Tuning a minibinder against quinol monooxygenase YgiN

A phenylalanine set between two prolines was the landmark of this site on YgiN, a quinol monooxygenase from Micromonospora. It sat in a short loop, between helices rich in alanine and glutamate.

The target sequence was: MLKIKVSRVRPDKVEQLRAWLAEATRRADEIRETFVNEGVTHEQGFILETTNGPVFVYAVESADYEAAARAFQESPFPIDAEHKAVLAEVLDGEVNVPLLLDVRL

The 89-residue binder began as: SKNLQRYKKKAQKIIREFNKKLKNVPKDKKSQFKYLDELEKALDKLADDTKDKLGKDYDKQKKFIKLYIEVARKAVEKGLLPKYMSETR

Modelled complex:
């Protein structure tokens, strides 16, 4: 199951988010350990500049997104705690982006 | 390992119960630091009770608890503890 989430980024916090994503990428082995606990197989994220300000686009592949989201929220891993702390500081609300096409095998 | 996975699931359950309790914690920083002290104590007790099963992983998990709580304490200092605890993927 693929889930995409779009969140507004505080304009003065874009570089903080960019720096964190680069750091998280360098720590990919730690992230892979969290995937076992969360049931995640792939994650991607990028920052998109728009006329309404910067947004963080985050995609996650998992068998059960609700369970993965809960496991992240409740995660005992330090890297997930660090991630949550950055998100709490830099994000400014989720953008409602309705799916217009959703096709599976 | 199976023992580490079982430990992680128990730690997650503790964090889940503390997330539920946060609603009842007064919003002042002193109360929120006390809440985190209690969470740290609960996580430390779990790790200590599981020490033999964790083996070589024990020291790493104790370090993880310290780092986890340090991050949460910084969130208290910034006035972000509820938002921090509620973040999802």
């Amino acid at each position: 199951m693929l889930k995409i989430k779009v969140s507004r980024v505080r304009p003065d916090k874009v570089e903080q988010l960019r720096a964190w994503l680069a750091e998280a990428t360098r720590r990919a082995d730690e992230i892979r350990e969290t995937f076992v606990n969360e049931g995640v197989t792939h994650e991607q994220g990028f920052i998109l500049e728009t006329t309404n300000g910067p947004v963080f686009v985050y995609a996650v592949e998992s068998a059960d997104y609700e369970a993965a989201a809960r496991a992240f929220q409740e995660s005992p891993f330090p890297i997930d705690a660090e991630h949550k702390a950055v998100l709490a500081e830099v994000l400014d609300g989720e953008v409602n982006v309705p799916l217009l096409l959703d096709v599976r095998l | 390992s199976k023992n580490l996975q079982r430990y992680k699931k128990k730690a997650q359950k503790i964090i889940r119960e503390f997330n539920k309790k946060l609603k009842n914690v007064p919003k002042d920083k002193k109360s929120q630091f006390k809440y985190l002290d209690e969470l740290e104590k609960a996580l430390d007790k779990l790790a200590d009770d599981t020490k033999d099963k964790l083996g070589k992983d024990y020291d790493k998990q104790k370090k993880f608890i310290k780092l986890y709580i340090e991050v949460a304490r910084k969130a208290v200092e910034k006035g972000l503890l509820p938002k921090y605890m509620s973040e999802t993927r």

The binder met the site with helices 1, 3 and 4 and its C-terminal tail. Each mutant was compared with its parent, the best design up to that point. All structures and outcomes here were computed predictions, and none was tested at the bench.

1. The M85L mutant was predicted to bind on par with the parent. In binder helix 4, Met85 only grazed the target's Gln73 and Lys84, and leucine grazed Gln73 alone, so there was probably little to lose. Elsewhere, binder Lys9 gained a hydrogen bond to target Asn37, and binder Lys60 lost its salt bridge to target Glu33. Methionine stayed.

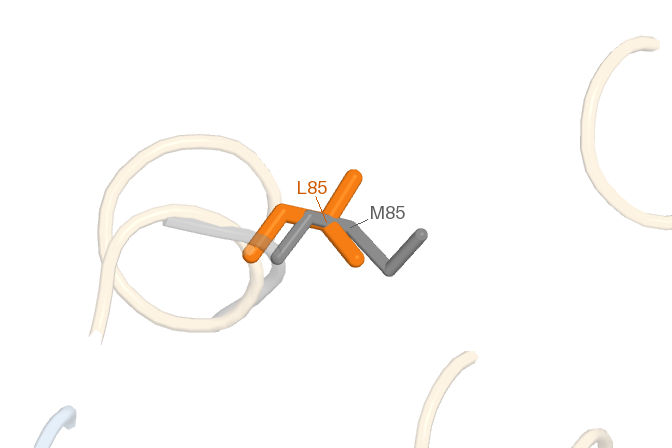
M85L, with the old side chain gray and the new one orange; target residues are blue in close-ups, but none is near enough to appear here. Each close-up shows one of several predicted models, with close polar atoms joined by dashes; the text follows the consensus of the predictions, so the two can differ.

2. With Y84M in place, the binder was expected to bind far worse. Tyr84, in helix 4, had rested against Ala81, Lys84 and Ala85 on a target helix. The mutant could not be placed reliably on the target, so its contacts were unknown, but a flexible methionine may have been a poor substitute for a broad, rigid ring. The mutation was dropped.

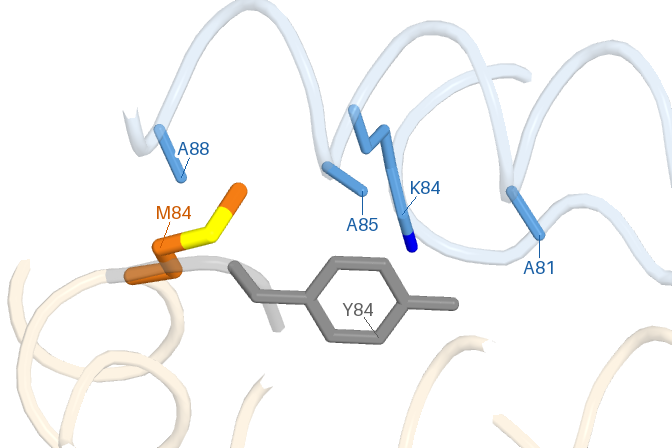
Y84M, laid onto the parent's pose, with target Ala81, Lys84, Ala85 and Ala88.

3. Introduced into helix 4, L80I gave a predicted affinity that was severely compromised. Leucine had leaned on target Glu89, and isoleucine touched both Glu89 and Ala88. However, binder Glu87 lost its packing against target Ala88 and its hydrogen bond to that residue's backbone. Isoleucine branches close to the main chain, which perhaps disturbed the local fit. Leucine was retained.

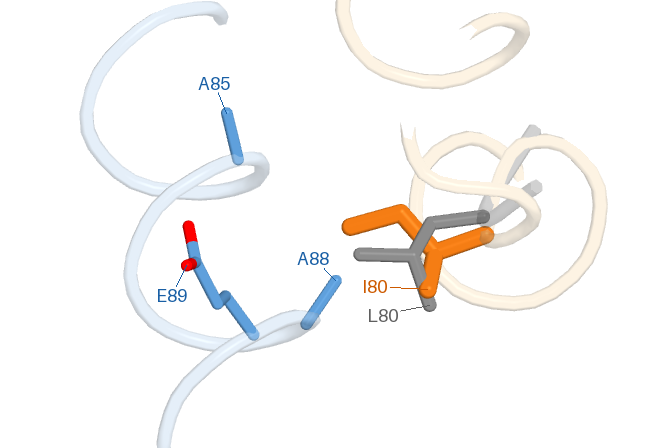
L80I beside target Ala85, Ala88 and Glu89.

4. N19I left the binder's modelled hold on the target tighter. Asn19, in helix 1, had hardly reached target Gln73 and Glu74, whereas isoleucine packed against both. Even polar side chains have carbon stems, and covering these probably helped. Binder Tyr68 also gained contact with target Pro76, although binder Arg89 lost a salt bridge to target Asp80. This mutant became the parent.

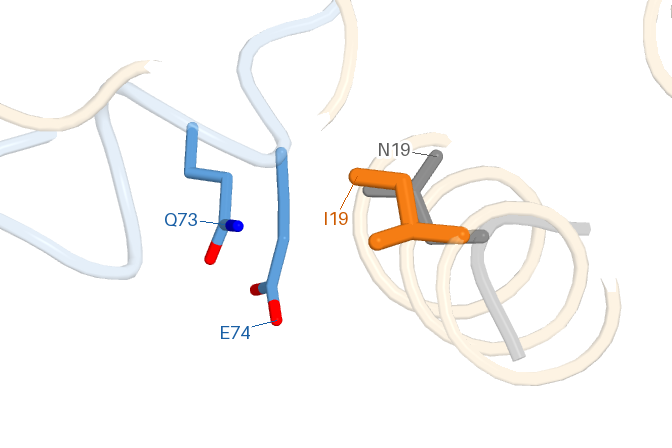
N19I beside target Gln73 and Glu74.

5. In predicted binding, the R89H mutant was impaired. Arg89, the binder's last residue, had formed salt bridges with target Glu38 and Glu43. Histidine kept the hydrogen bond to target Tyr58 and the packing against Tyr58 and Phe72, but lost both bridges. Other contacts shifted too, yet the likeliest cause was that a shorter, mostly neutral side chain could not satisfy the acidic pair. Arginine stayed.

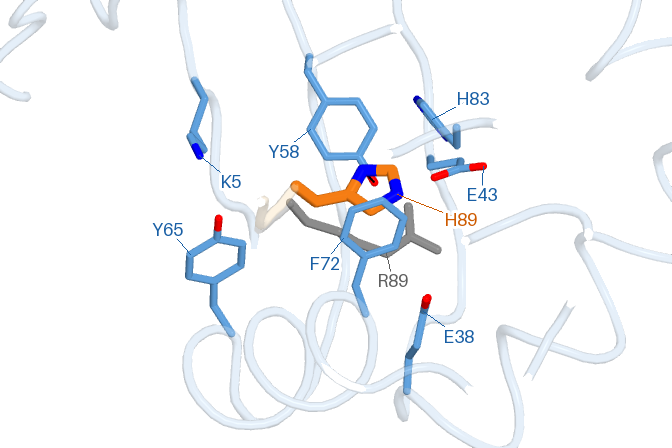
R89H among target residues including Glu38, Glu43, Tyr58 and Phe72.

6. The computed outcome for Q12E, against the parent, was a loss. Gln12, in binder helix 1, had hydrogen-bonded to target Asn37 and Glu74. Glutamate kept only the bond to Asn37 and placed a negative charge beside Glu74, which also lost its contact with binder Ile19. Repulsion had apparently replaced a favorable interaction, and the mutation was dropped.

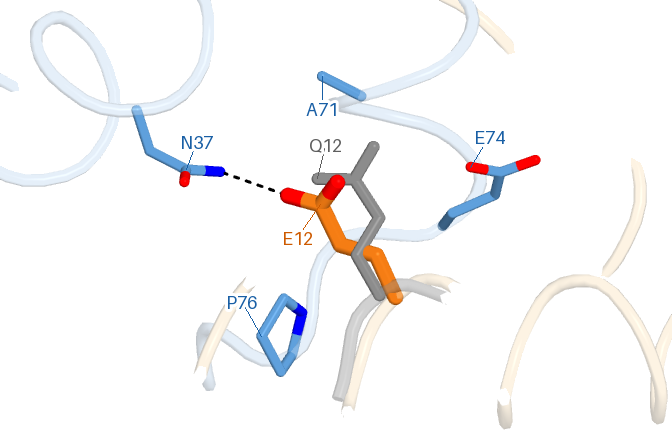
Q12E with target Asn37, Ala71, Glu74 and Pro76.

7. The L80V mutant was predicted to bind far more weakly than the parent. The shorter valine lost target Glu89 and found no other lasting contact, while binder Glu87 again let go of target Ala88. Valine and isoleucine are both beta-branched and less comfortable in helices than leucine, which suggested a shared problem of shape in helix 4. Leucine remained.

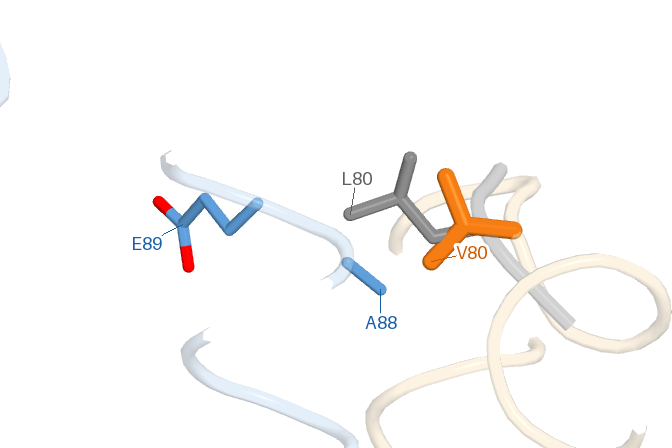
L80V with target Ala88 and Glu89.

8. With K8Y in place, the binder was expected to bind better. Lys8, in helix 1, had lain against the target's landmark Phe77. Tyrosine kept that contact, extended it to target Pro76 and added a hydrogen bond to target Glu33. An aromatic ring plausibly suited this nonpolar loop better than a charged, flexible chain did. K8Y was carried forward with N19I.

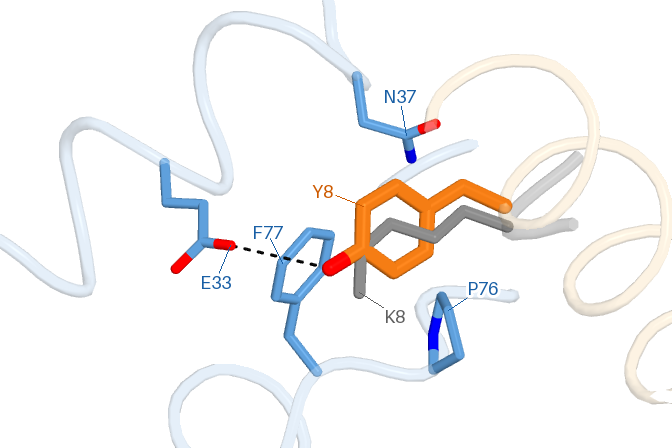
K8Y with target Glu33, Asn37, Pro76 and Phe77.

9. Introduced into helix 4, Y84F gave a predicted affinity that was greatly improved. Phenylalanine covered target Ala81, Lys84 and Ala85 just as tyrosine had, so the contacts alone did not explain the gain. One reading, consistent with the methionine result, was that this patch favored a ring but offered a hydroxyl nothing in return for shedding water. Y84F joined the parent.

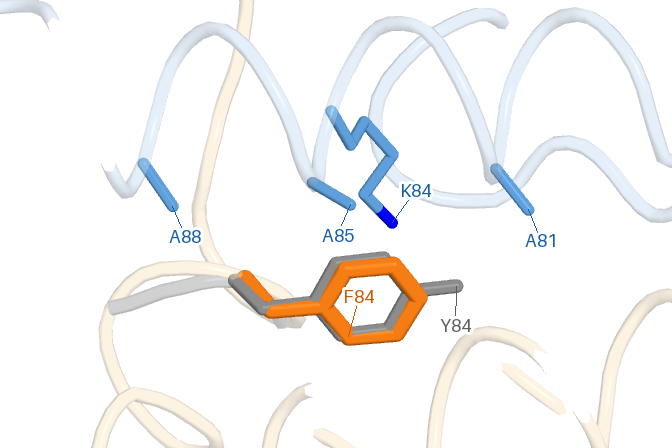
Y84F with target Ala81, Lys84, Ala85 and Ala88.

10. E87I left the modelled hold as it was. In the binder's tail, Glu87 by now packed only against target Lys84 and Leu87. Isoleucine kept both and added target Ala88, while binder Arg89 picked up contacts with target Lys5 and Ala68. The negative charge seemed dispensable, but the extra contacts brought no benefit, and glutamate stayed.

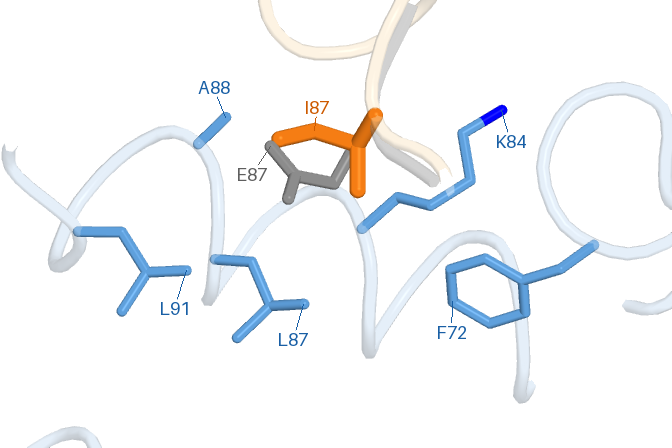
E87I with target Phe72, Lys84, Leu87, Ala88 and Leu91.

11. In predicted binding, the S86N mutant was unchanged. At the end of binder helix 4, serine and asparagine each hydrogen-bonded to target Gln73 through their own backbone, which presumably made the side chain unimportant. Serine was kept.

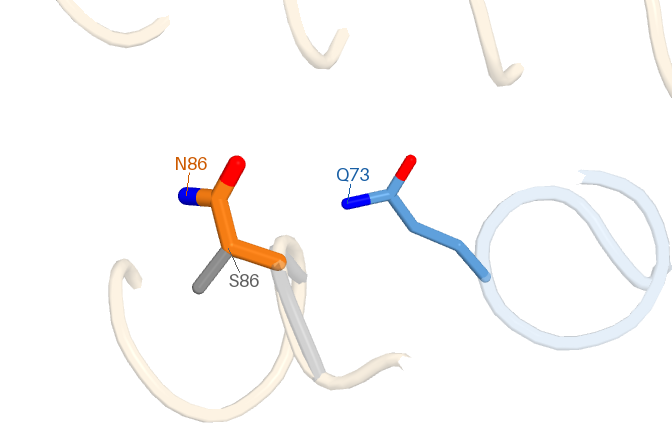
S86N beside target Gln73.

12. The computed outcome for R16Q was a wash. Arg16, in binder helix 1, had packed against target Glu74 and formed a salt bridge with it. Glutamine preserved the packing and substituted a hydrogen bond, while the backbone of binder Arg89 gained one to target Lys5. A neutral partner for Glu74 appeared sufficient, and the parent stood.

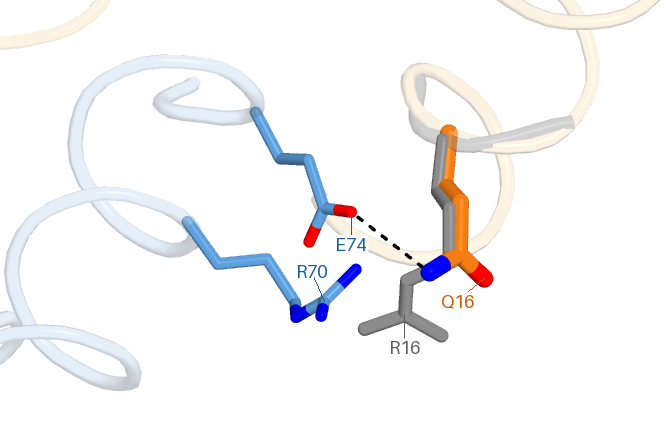
R16Q with target Arg70 and Glu74.

13. The E87D mutant was predicted to bind more weakly than the parent. Aspartate, with the same charge but one carbon fewer, lost the packing against target Lys84 and Leu87 and merely brushed target Phe72 and Gln73. Since isoleucine had been tolerated, this tail position seemed to need nonpolar surface more than charge. The mutation was discarded.

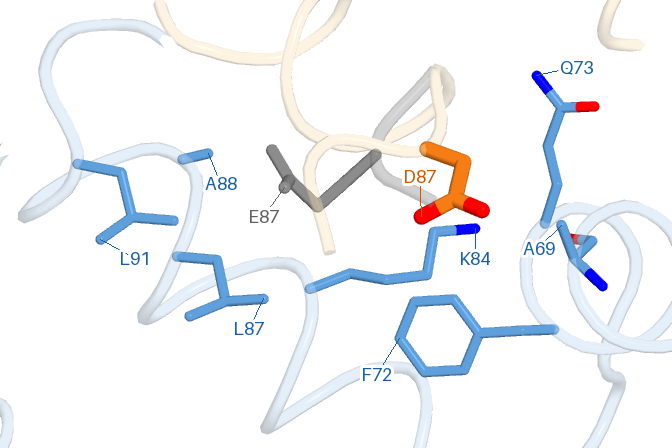
E87D among target residues including Phe72, Gln73, Lys84 and Leu87.

14. With K78N in place, the binder was expected to bind about the same. Lys78, in helix 3, had formed a salt bridge with target Glu89, which asparagine scarcely reached. Binder Arg89 again gained a backbone hydrogen bond to target Lys5. Perhaps that compensated, or competition from water made the bridge worth little. Lysine stayed.

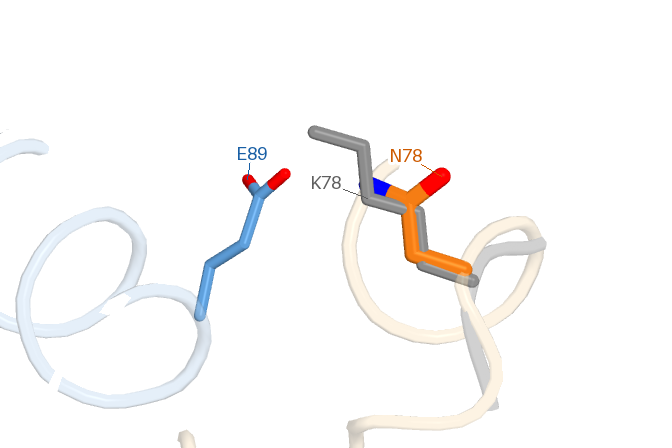
K78N beside target Glu89.

15. Introduced into binder helix 2, Y35F gave a predicted affinity that was conserved. Neither ring made lasting contact with the target, which probably explained why removing a hydroxyl mattered so much less here than at binder position 84. The mutation was not kept.

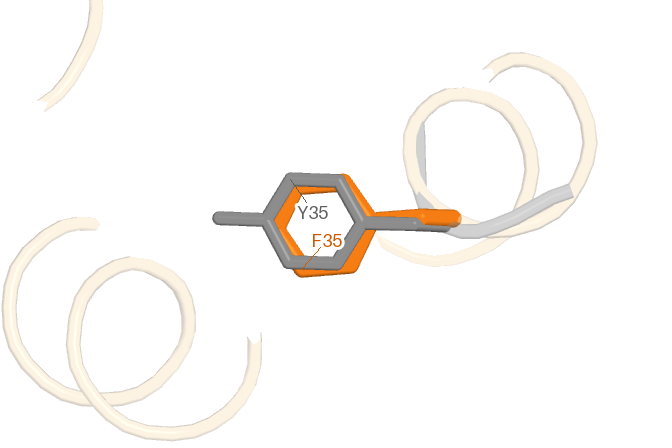
Y35F, with no target residue near enough to be drawn.

16. R16K left the modelled hold much as before. Lysine still lay against target Glu74, but without arginine's salt bridge. Together with the glutamine result, this suggested that binder helix 1 did not depend on that ion pair. Arginine remained.

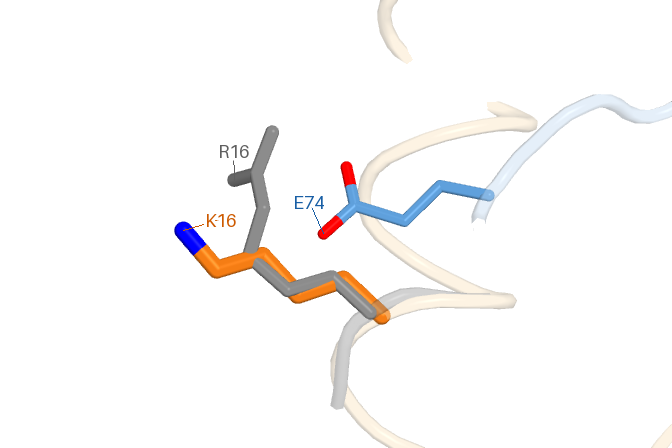
R16K beside target Glu74.

17. In predicted binding, the L67Q mutant was unchanged. Leucine and glutamine both rested against target Pro78 from binder helix 3, so glutamine's carbon stem apparently supplied enough surface. The parent was retained.

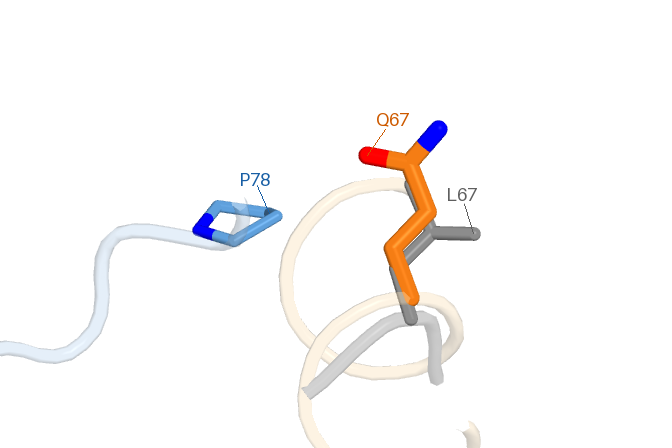
L67Q beside target Pro78.

The best design overall was K8Y+N19I+Y84F. It was predicted to bind far better than the starting design, and its interface was modelled with confidence.

Its sequence was: SKNLQRYYKKAQKIIREFIKKLKNVPKDKKSQFKYLDELEKALDKLADDTKDKLGKDYDKQKKFIKLYIEVARKAVEKGLLPKFMSETR

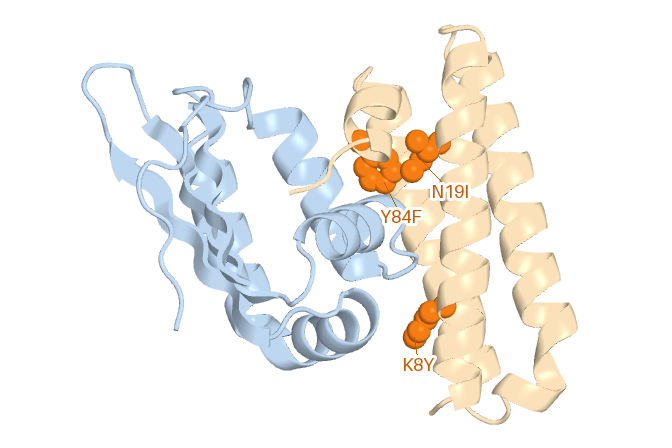
The final complex, with the target pale blue, the binder pale orange and the side chains of K8Y+N19I+Y84F as orange spheres.

So what did this target want? Above all, the predictions favored well-shaped nonpolar side chains in binder helix 4: phenylalanine at 84, over target Ala81, Lys84 and Ala85, and leucine at 80, against target Glu89. In helix 1 they favored isoleucine at 19, beside target Gln73, and tyrosine at 8, on target Pro76 and Phe77. That tyrosine's packing persisted in the final model, although its hydrogen bond did not.

Among the binder's polar positions, the predictions preferred arginine at 89, facing target Glu38 and Glu43, and neutral glutamine at 12, near target Asn37 and Glu74. Binder position 87 needed enough carbon to pack against target Lys84 and Leu87, whereas binder positions 16, 35, 67, 78, 85 and 86 tolerated the replacements tried. The choices to avoid in the binder, by these predictions, were methionine at 84 and beta-branched residues at 80, followed by glutamate at 12, aspartate at 87 and histidine at 89.